# Substitutions in a minibinder against an integron gene cassette protein

The target was a bacterial protein encoded in an integron gene cassette, and the sequence used may represent one domain of it. The binder was a helical miniprotein of 63 residues.

Target sequence: MSRDESQGGNKSMGKRIMRANHLNFGPVSARKETQVQKPFDALIAKGKAIDVTVLSGNHFPRGRVAIEASVYEQHVAWPNSAMRQHMIYLDEATRLNDVLRAAGDVTRHESPAEFVHRGIACDARTEKDIRHSFVLERFDDPDFTGWLIRQ

Starting binder: MIEEVKREAKEFYKKEGPEPAYQDLKRFIRESARRNGVSEYSDDEVFAIAASAVIAAQEEANQ

Structure prediction before any mutation:
Amino acid sequence: MSRDESQGGNKSMGKRIMRANHLNFGPVSARKETQVQKPFDALIAKGKAIDVTVLSGNHFPRGRVAIEASVYEQHVAWPNSAMRQHMIYLDEATRLNDVLRAAGDVTRHESPAEFVHRGIACDARTEKDIRHSFVLERFDDPDFTGWLIRQ
Amino acid sequence: MIEEVKREAKEFYKKEGPEPAYQDLKRFIRESARRNGVSEYSDDEVFAIAASAVIAAQEEANQ
Repeated sequence: MSRDESQGGNKSMGKRIMRANHLNFGPVSARKETQVQKPFDALIAKGKAIDVTVLSGNHFPRGRVAIEASVYEQHVAWPNSAMRQHMIYLDEATRLNDVLRAAGDVTRHESPAEFVHRGIACDARTEKDIRHSFVLERFDDPDFTGWLIRQ
Repeated sequence: MIEEVKREAKEFYKKEGPEPAYQDLKRFIRESARRNGVSEYSDDEVFAIAASAVIAAQEEANQ
């Protein structure tokens, strides 16, 4: 869903210094990151992923966490249309926590780590409990570890 | 009433950046609820409001 807005969406990129509260000292500076758009930040800035670090709780080790926008829309969001189609209300916060927990369980696996999530996608053709394969991908930037949940 | 709390939480999250500690956001939401006449949300309700705020802020930033 797009909205006409006069300002560009790059304003928040300047906050990459902000770390999740897990480190007493930030990582030492890398030599050349000022010349390279960090891949994790680029996904968020383009709207391809949603930064959910503040919501990730104790499911993840220190670092930043993002979820691909399409995964969010299909497996977390539960719009009125889905409720009417399936005749079931599903709580979006609970759905988000469930995805985060499932992804967090594989943080120790070699990236990219595949995992299975059980739940009804909001655009599913049936209401059967359908298993979905997702991937947890690690981004090792000099300043942080990033975790992306994608399909 | 809850919509006002959601709006205030969104603005707080936007100001503090994408990585405020959850406990700071939770505290803000509970204080906002008091100002708006709600005595207390459950922890699950606070999480839902926080999630709404984060998503809305992200959507605005990506305009």

The site on the target included helical residues such as Val54, Leu55, Tyr72, Ala93, Leu96 and Asn97, along with strand residues such as Ile50, Asp51 and Arg64. The starting binder met it mainly through helix 3, while binder Tyr13 in helix 1 and Leu25 in helix 2 rested on target Val54.

None of these binders was made or assayed, so every structure and outcome is a computed prediction. Each trial was built on and compared with the working design, meaning the best one up to that point.

## Helix 3 and the binder's tail

Trial 1 put phenylalanine in place of binder Ala51, and predicted binding was reduced. The alanine, in helix 3, had sat against target Leu55, but the variant could not be placed on the target with confidence. An aromatic ring was probably too bulky for the space between the two proteins. Alanine was retained.

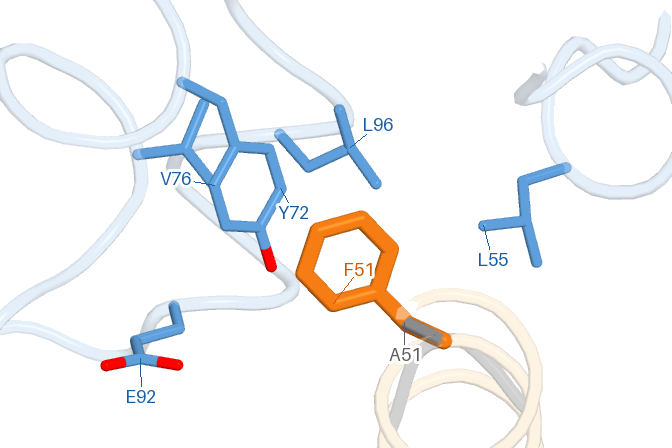
Phenylalanine in place of binder Ala51, overlaid on the earlier pose near target Leu55, Tyr72 and Leu96, with the old side chain gray, the new one orange and target residues blue. Here and below, any dashes link polar atoms that lie close in one sampled model; the discussion ignores those that don't recur across predictions.

In trial 2, lysine in place of binder Gln63 left predicted binding essentially unchanged. The pose shifted, but neither side chain at the tip of the chain made lasting contact with the target, so the added charge apparently had no partner. The substitution was not kept.

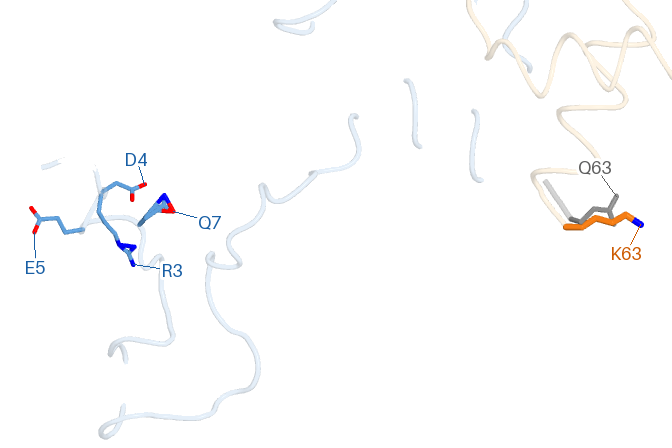
Lysine in place of binder Gln63, shown with target Arg3, Asp4, Glu5 and Gln7.

With glutamate in place of binder Gln58 in trial 3, the modelled interface deteriorated sharply. The glutamine, in helix 3, had lain against target Ile50, whereas the variant had no reliable pose. The two side chains are nearly the same shape, which points to charge as the cause: a carboxylate would be poorly suited to a hydrophobic isoleucine with the acidic target Asp51 beside it. Glutamine stayed.

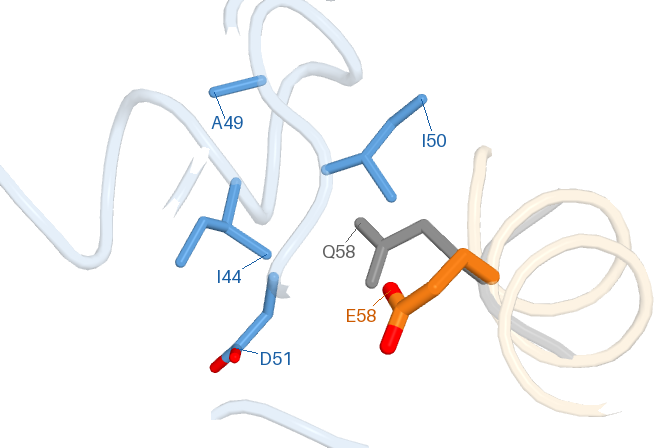
Glutamate in place of binder Gln58, overlaid on the earlier pose near target Ile44, Ile50 and Asp51.

Trial 4 combined histidine in place of binder Ile55 with aspartate in place of binder Asn62, and predicted binding was greatly reduced. Within helix 3, Ile55 had packed against target Ile50 and Tyr72, while Asn62 only grazed target Ile44, Ala45 and Gly47. The variant's placement was uncertain. A polar ring in a hydrophobic contact seemed the likelier cause, but the two substitutions were not tried separately. Both were dropped.

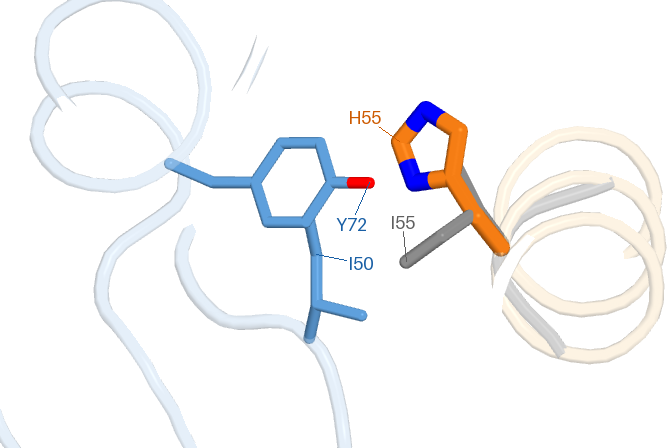
Histidine in place of binder Ile55, overlaid on the earlier pose beside target Ile50 and Tyr72.

Valine in place of binder Ala51, in trial 5, improved predicted binding. The pose shifted, and where alanine had reached only target Leu55, valine also met target Ala93 and Leu96. Taken with the phenylalanine result, this suggested a hydrophobic hollow with room for a small branched side chain but not for a ring. Val51 entered the working design.

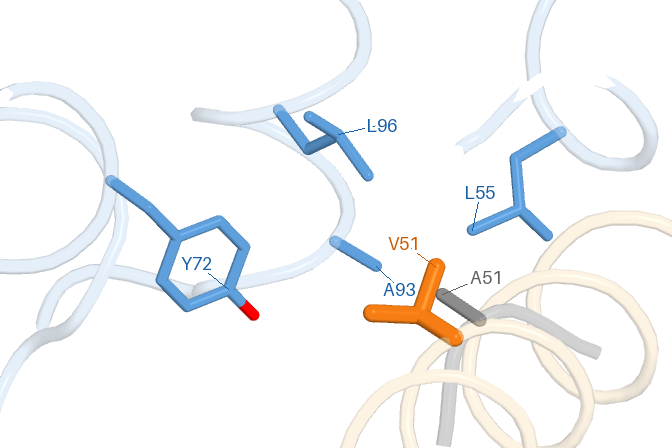
Valine in place of binder Ala51, with target Leu55, Tyr72, Ala93 and Leu96.

## Helix 2 and the face against target Leu55

Trial 6 placed methionine in place of binder Arg27, with no appreciable change in predicted binding. This helix 2 arginine had touched Arg3 near the target's N terminus. In the shifted pose, methionine had no consistent partner, which implied that the old contact had contributed little. The working design kept its arginine.

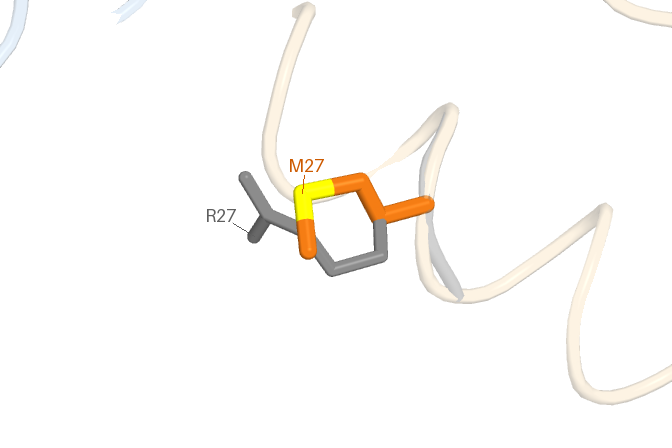
Methionine in place of binder Arg27, with the old binder overlaid on the new pose and no target residue near enough to draw.

In trial 7, isoleucine in place of binder Val54 caused a large deterioration of the modelled interface. The valine had packed from helix 3 onto target Leu55, and no dependable pose emerged for the variant. Isoleucine is similarly hydrophobic and branched but one carbon larger, so the fit here was probably already tight. Valine was retained.

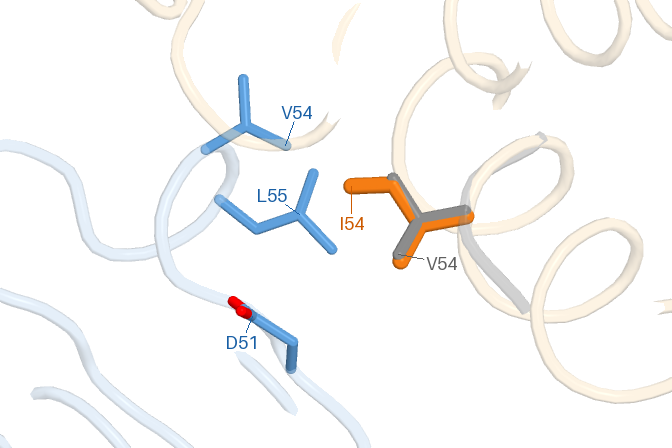
Isoleucine in place of binder Val54, overlaid on the earlier pose near target Asp51, Val54 and Leu55.

Trial 8 used isoleucine in place of binder Phe47, and predicted binding was much reduced. The ring, also on helix 3, had covered target Leu55 and Ala93, while the isoleucine variant could not be docked confidently. Hydrophobicity alone seemed insufficient, perhaps because a shorter, branched side chain lacked the reach and flat face of the ring. Phenylalanine stayed.

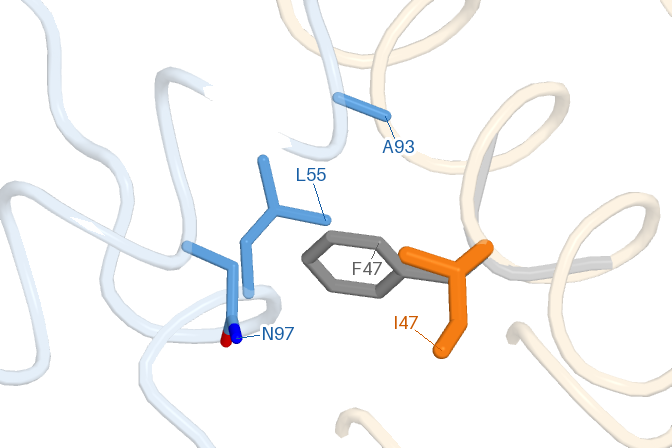
Isoleucine in place of binder Phe47, overlaid on the earlier pose near target Leu55, Ala93 and Asn97.

## The rim and the loop between helices 1 and 2

Trial 9 paired asparagine in place of binder Glu16 with serine in place of binder Asn62, and predicted binding was about the same. Position 16, in helix 1, had no stable target contact before or after. Serine still brushed target Ala45 and Gly47 but no longer Ile44. Elsewhere, binder Gln58 came to rest on target Asp51 and formed a hydrogen bond with its backbone, without evident benefit. Neither substitution was carried forward.

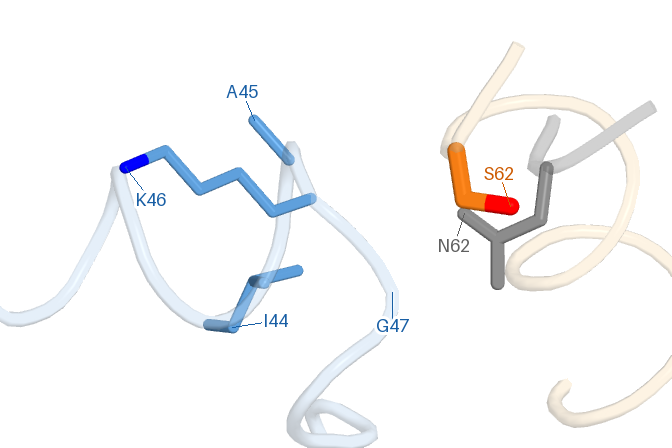
Serine in place of binder Asn62, with target Ile44, Ala45, Lys46 and Gly47.

The substitution in trial 10 was proline in place of binder Ala21, and the modelled interface improved. Both residues only skimmed target Val54 from the loop before helix 2. Binder Gln58 again gained packing and a backbone hydrogen bond at target Asp51, but these had brought no improvement in trial 9, so the contacts did not fully explain the result. Proline restricts the backbone and may have steadied the loop. Pro21 joined the working design.

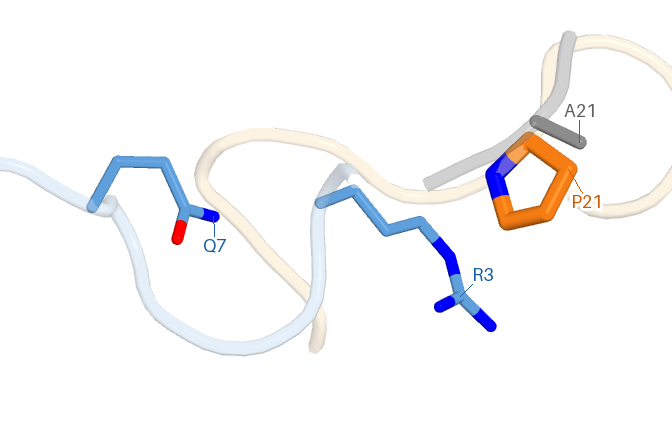
Proline in place of binder Ala21, shown with target Arg3 and Gln7.

In trial 11, glutamine in place of binder Glu19 together with arginine in place of binder Gln58 reduced predicted binding severely. Glu19, in the loop, had formed a salt bridge with target Arg64. Gln58 had packed on target Ile50 and Asp51 and bonded to the latter's backbone. The variant had no trustworthy pose. Removing the ion pair, crowding the strand with a long charged side chain, or both could have been responsible. The pair was discarded.

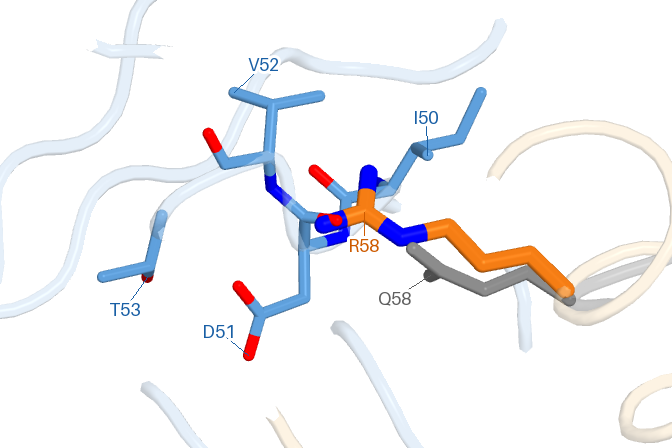
Arginine in place of binder Gln58, overlaid on the earlier pose along target Ile50, Asp51, Val52 and Thr53.

## The patch around target Ala93

With leucine in place of binder Ala48 in trial 12, the modelled interface deteriorated markedly. This helix 3 alanine had made only glancing contact with target Ala93, and the leucine variant could not be positioned reliably. A light contact did not necessarily mean spare room: the larger side chain may have held the two helices apart. Alanine was retained.

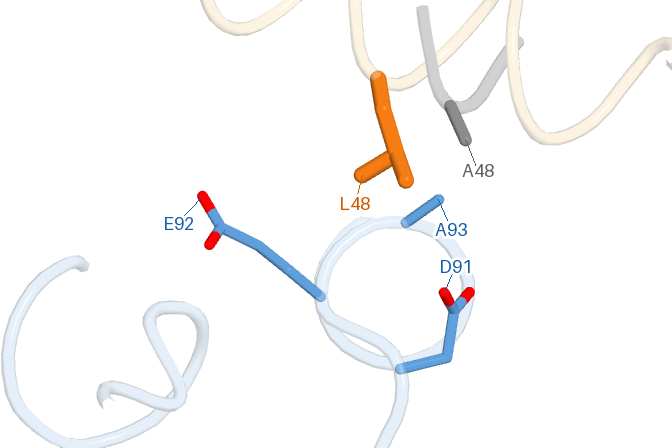
Leucine in place of binder Ala48, with target Asp91, Glu92 and Ala93.

Trial 13 introduced tyrosine in place of binder Phe47, and predicted binding was improved. The ring kept its contacts with target Leu55 and Ala93, and the residue now also reached target Asn97 and formed a hydrogen bond with the backbone of Leu55. The added hydroxyl most likely supplied a polar anchor while preserving the aromatic packing that isoleucine had not replaced. Tyr47 was carried forward.

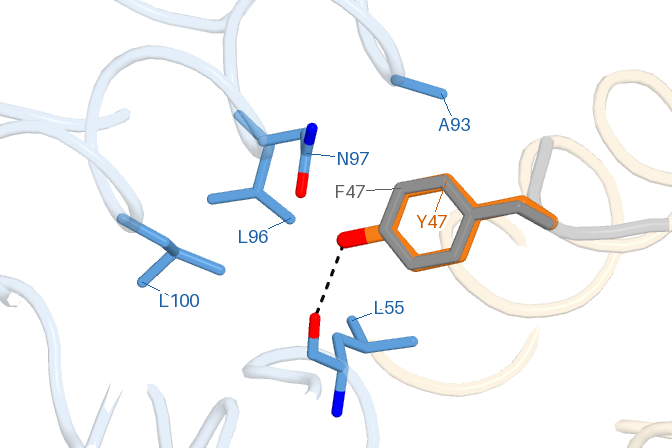
Tyrosine in place of binder Phe47, with target Leu55, Ala93, Leu96, Asn97 and Leu100.

## Target Val54 and its neighbours

Trial 14 combined valine in place of binder Pro20 with asparagine in place of binder Gln58, and the modelled interface improved. In the loop, valine packed against target Val54, which proline had scarcely reached. The shorter asparagine stayed on target Ile50 but gave up the packing and hydrogen bond at Asp51. Binder Pro18 now rested on target Asp51, and binder Glu19 lost its salt bridge with target Arg64.

Better hydrophobic cover of target Val54 may have outweighed the lost polar contacts, though neither substitution could be credited alone. Both entered the working design.

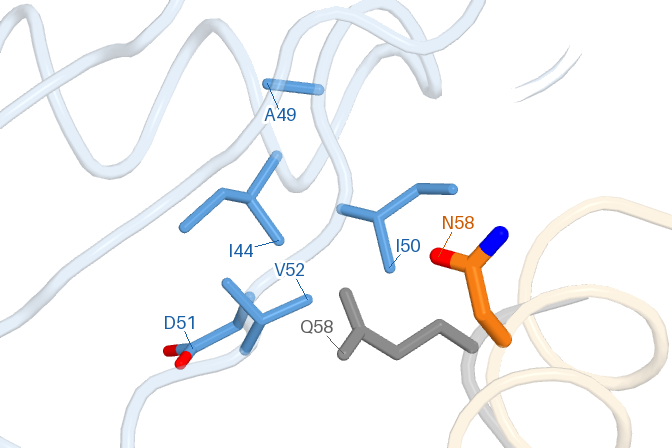
Asparagine in place of binder Gln58, with target Ile44, Ala49, Ile50, Asp51 and Val52.

In trial 15, tyrosine in place of binder Val20 and leucine in place of binder Tyr22 left predicted binding effectively unchanged. The new tyrosine touched target Val54 only lightly, while leucine in helix 2 packed on it as Tyr22 had. Binder Pro18 gained a backbone-to-backbone hydrogen bond with the same target valine. Gains and losses may have cancelled, and the pair was not adopted.

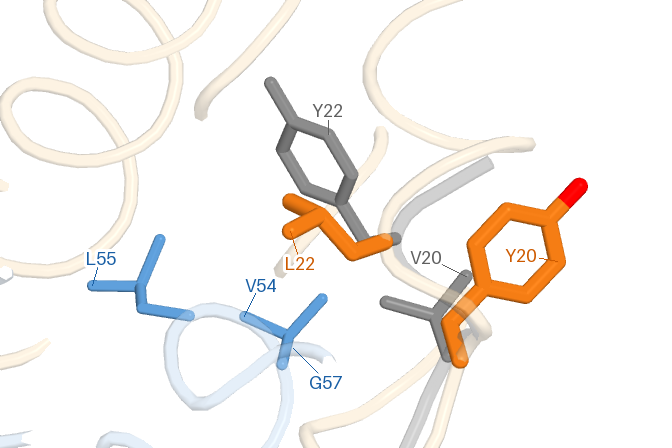
Tyrosine in place of binder Val20 and leucine in place of binder Tyr22, with target Val54, Leu55 and Gly57.

Glutamate in place of binder Tyr47, in trial 16, reduced predicted binding. The hydrogen bond to target Leu55 and the packing on Leu55 and Asn97 disappeared, leaving a faint contact with target Ala93. Binder Val51 also lost target Leu96. New contacts did not compensate: binder Tyr22 met target Leu55, and binder Pro18 and Asn62 formed hydrogen bonds with the backbones of target Val54 and Gly47, respectively. A charged, flexible side chain was presumably a poor cover for this largely nonpolar patch. Tyrosine stayed.

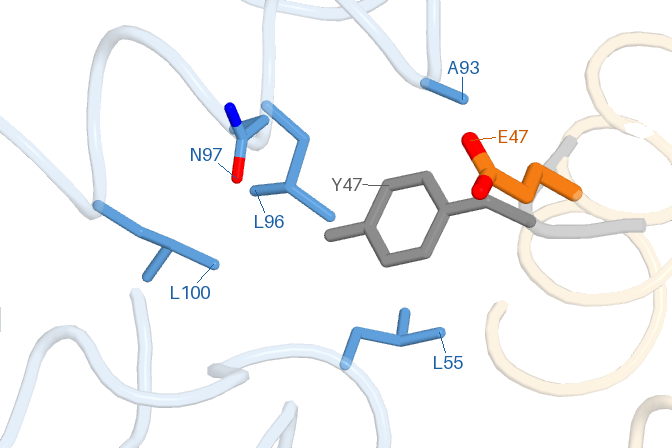
Glutamate in place of binder Tyr47, with target Leu55, Ala93, Leu96, Asn97 and Leu100.

Trial 17 put phenylalanine in place of binder Tyr13, and predicted binding was virtually unchanged. Either ring packed from helix 1 against target Val54, suggesting that the hydroxyl mattered little here, in contrast to position 47. The working design kept Tyr13.

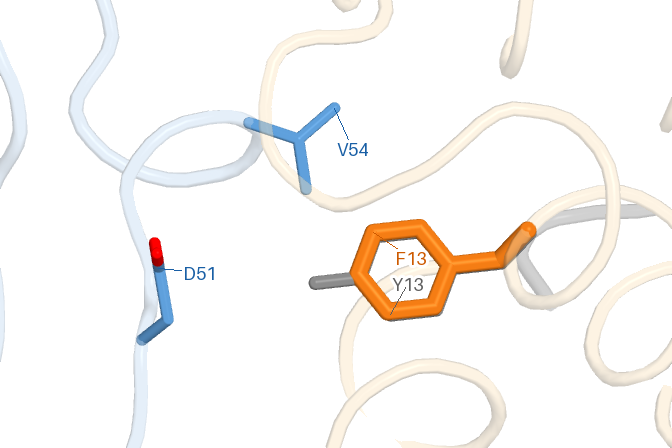
Phenylalanine in place of binder Tyr13, with target Asp51 and Val54.

## The resulting interface

The best design was the one from trial 14, which differed from the start by Val20, Pro21, Tyr47, Val51 and Asn58. Its predicted binding was greatly improved over the starting binder, and its interface was modelled with confidence.

Final binder: MIEEVKREAKEFYKKEGPEVPYQDLKRFIRESARRNGVSEYSDDEVYAIAVSAVIAANEEANQ

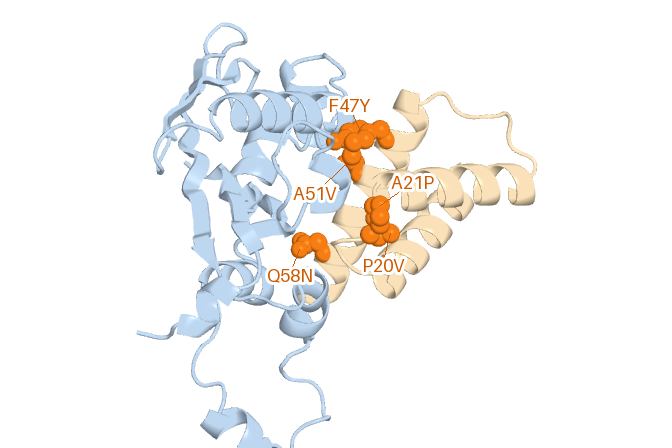
The whole final complex, with the target pale blue, the binder pale orange and the side chains that differ from the start as orange spheres.

The predictions favored a closely fitted hydrophobic face on helix 3, centred on target Leu55. Binder position 47 did best with an aromatic ring, especially tyrosine with its bond to the target backbone. Position 51 favored valine against target Leu55, Ala93 and Leu96, and positions 48 and 54 favored their original alanine and valine. Further along, binder Ile55 covered target Ile50 and Tyr72, and a neutral amide at position 58 suited target Ile50.

Around target Val54, the favored arrangement was nonpolar cover from binder Tyr13, Val20, Tyr22 and Leu25, with proline at position 21. This region tolerated some variation, as did peripheral positions 16, 27 and 63.

The models argued against excess bulk at binder positions 48, 51 and 54, loss of the ring at 47, and negative charge at 58. Histidine at 55 and arginine at 58 were also suspect, although each was tried only alongside another substitution.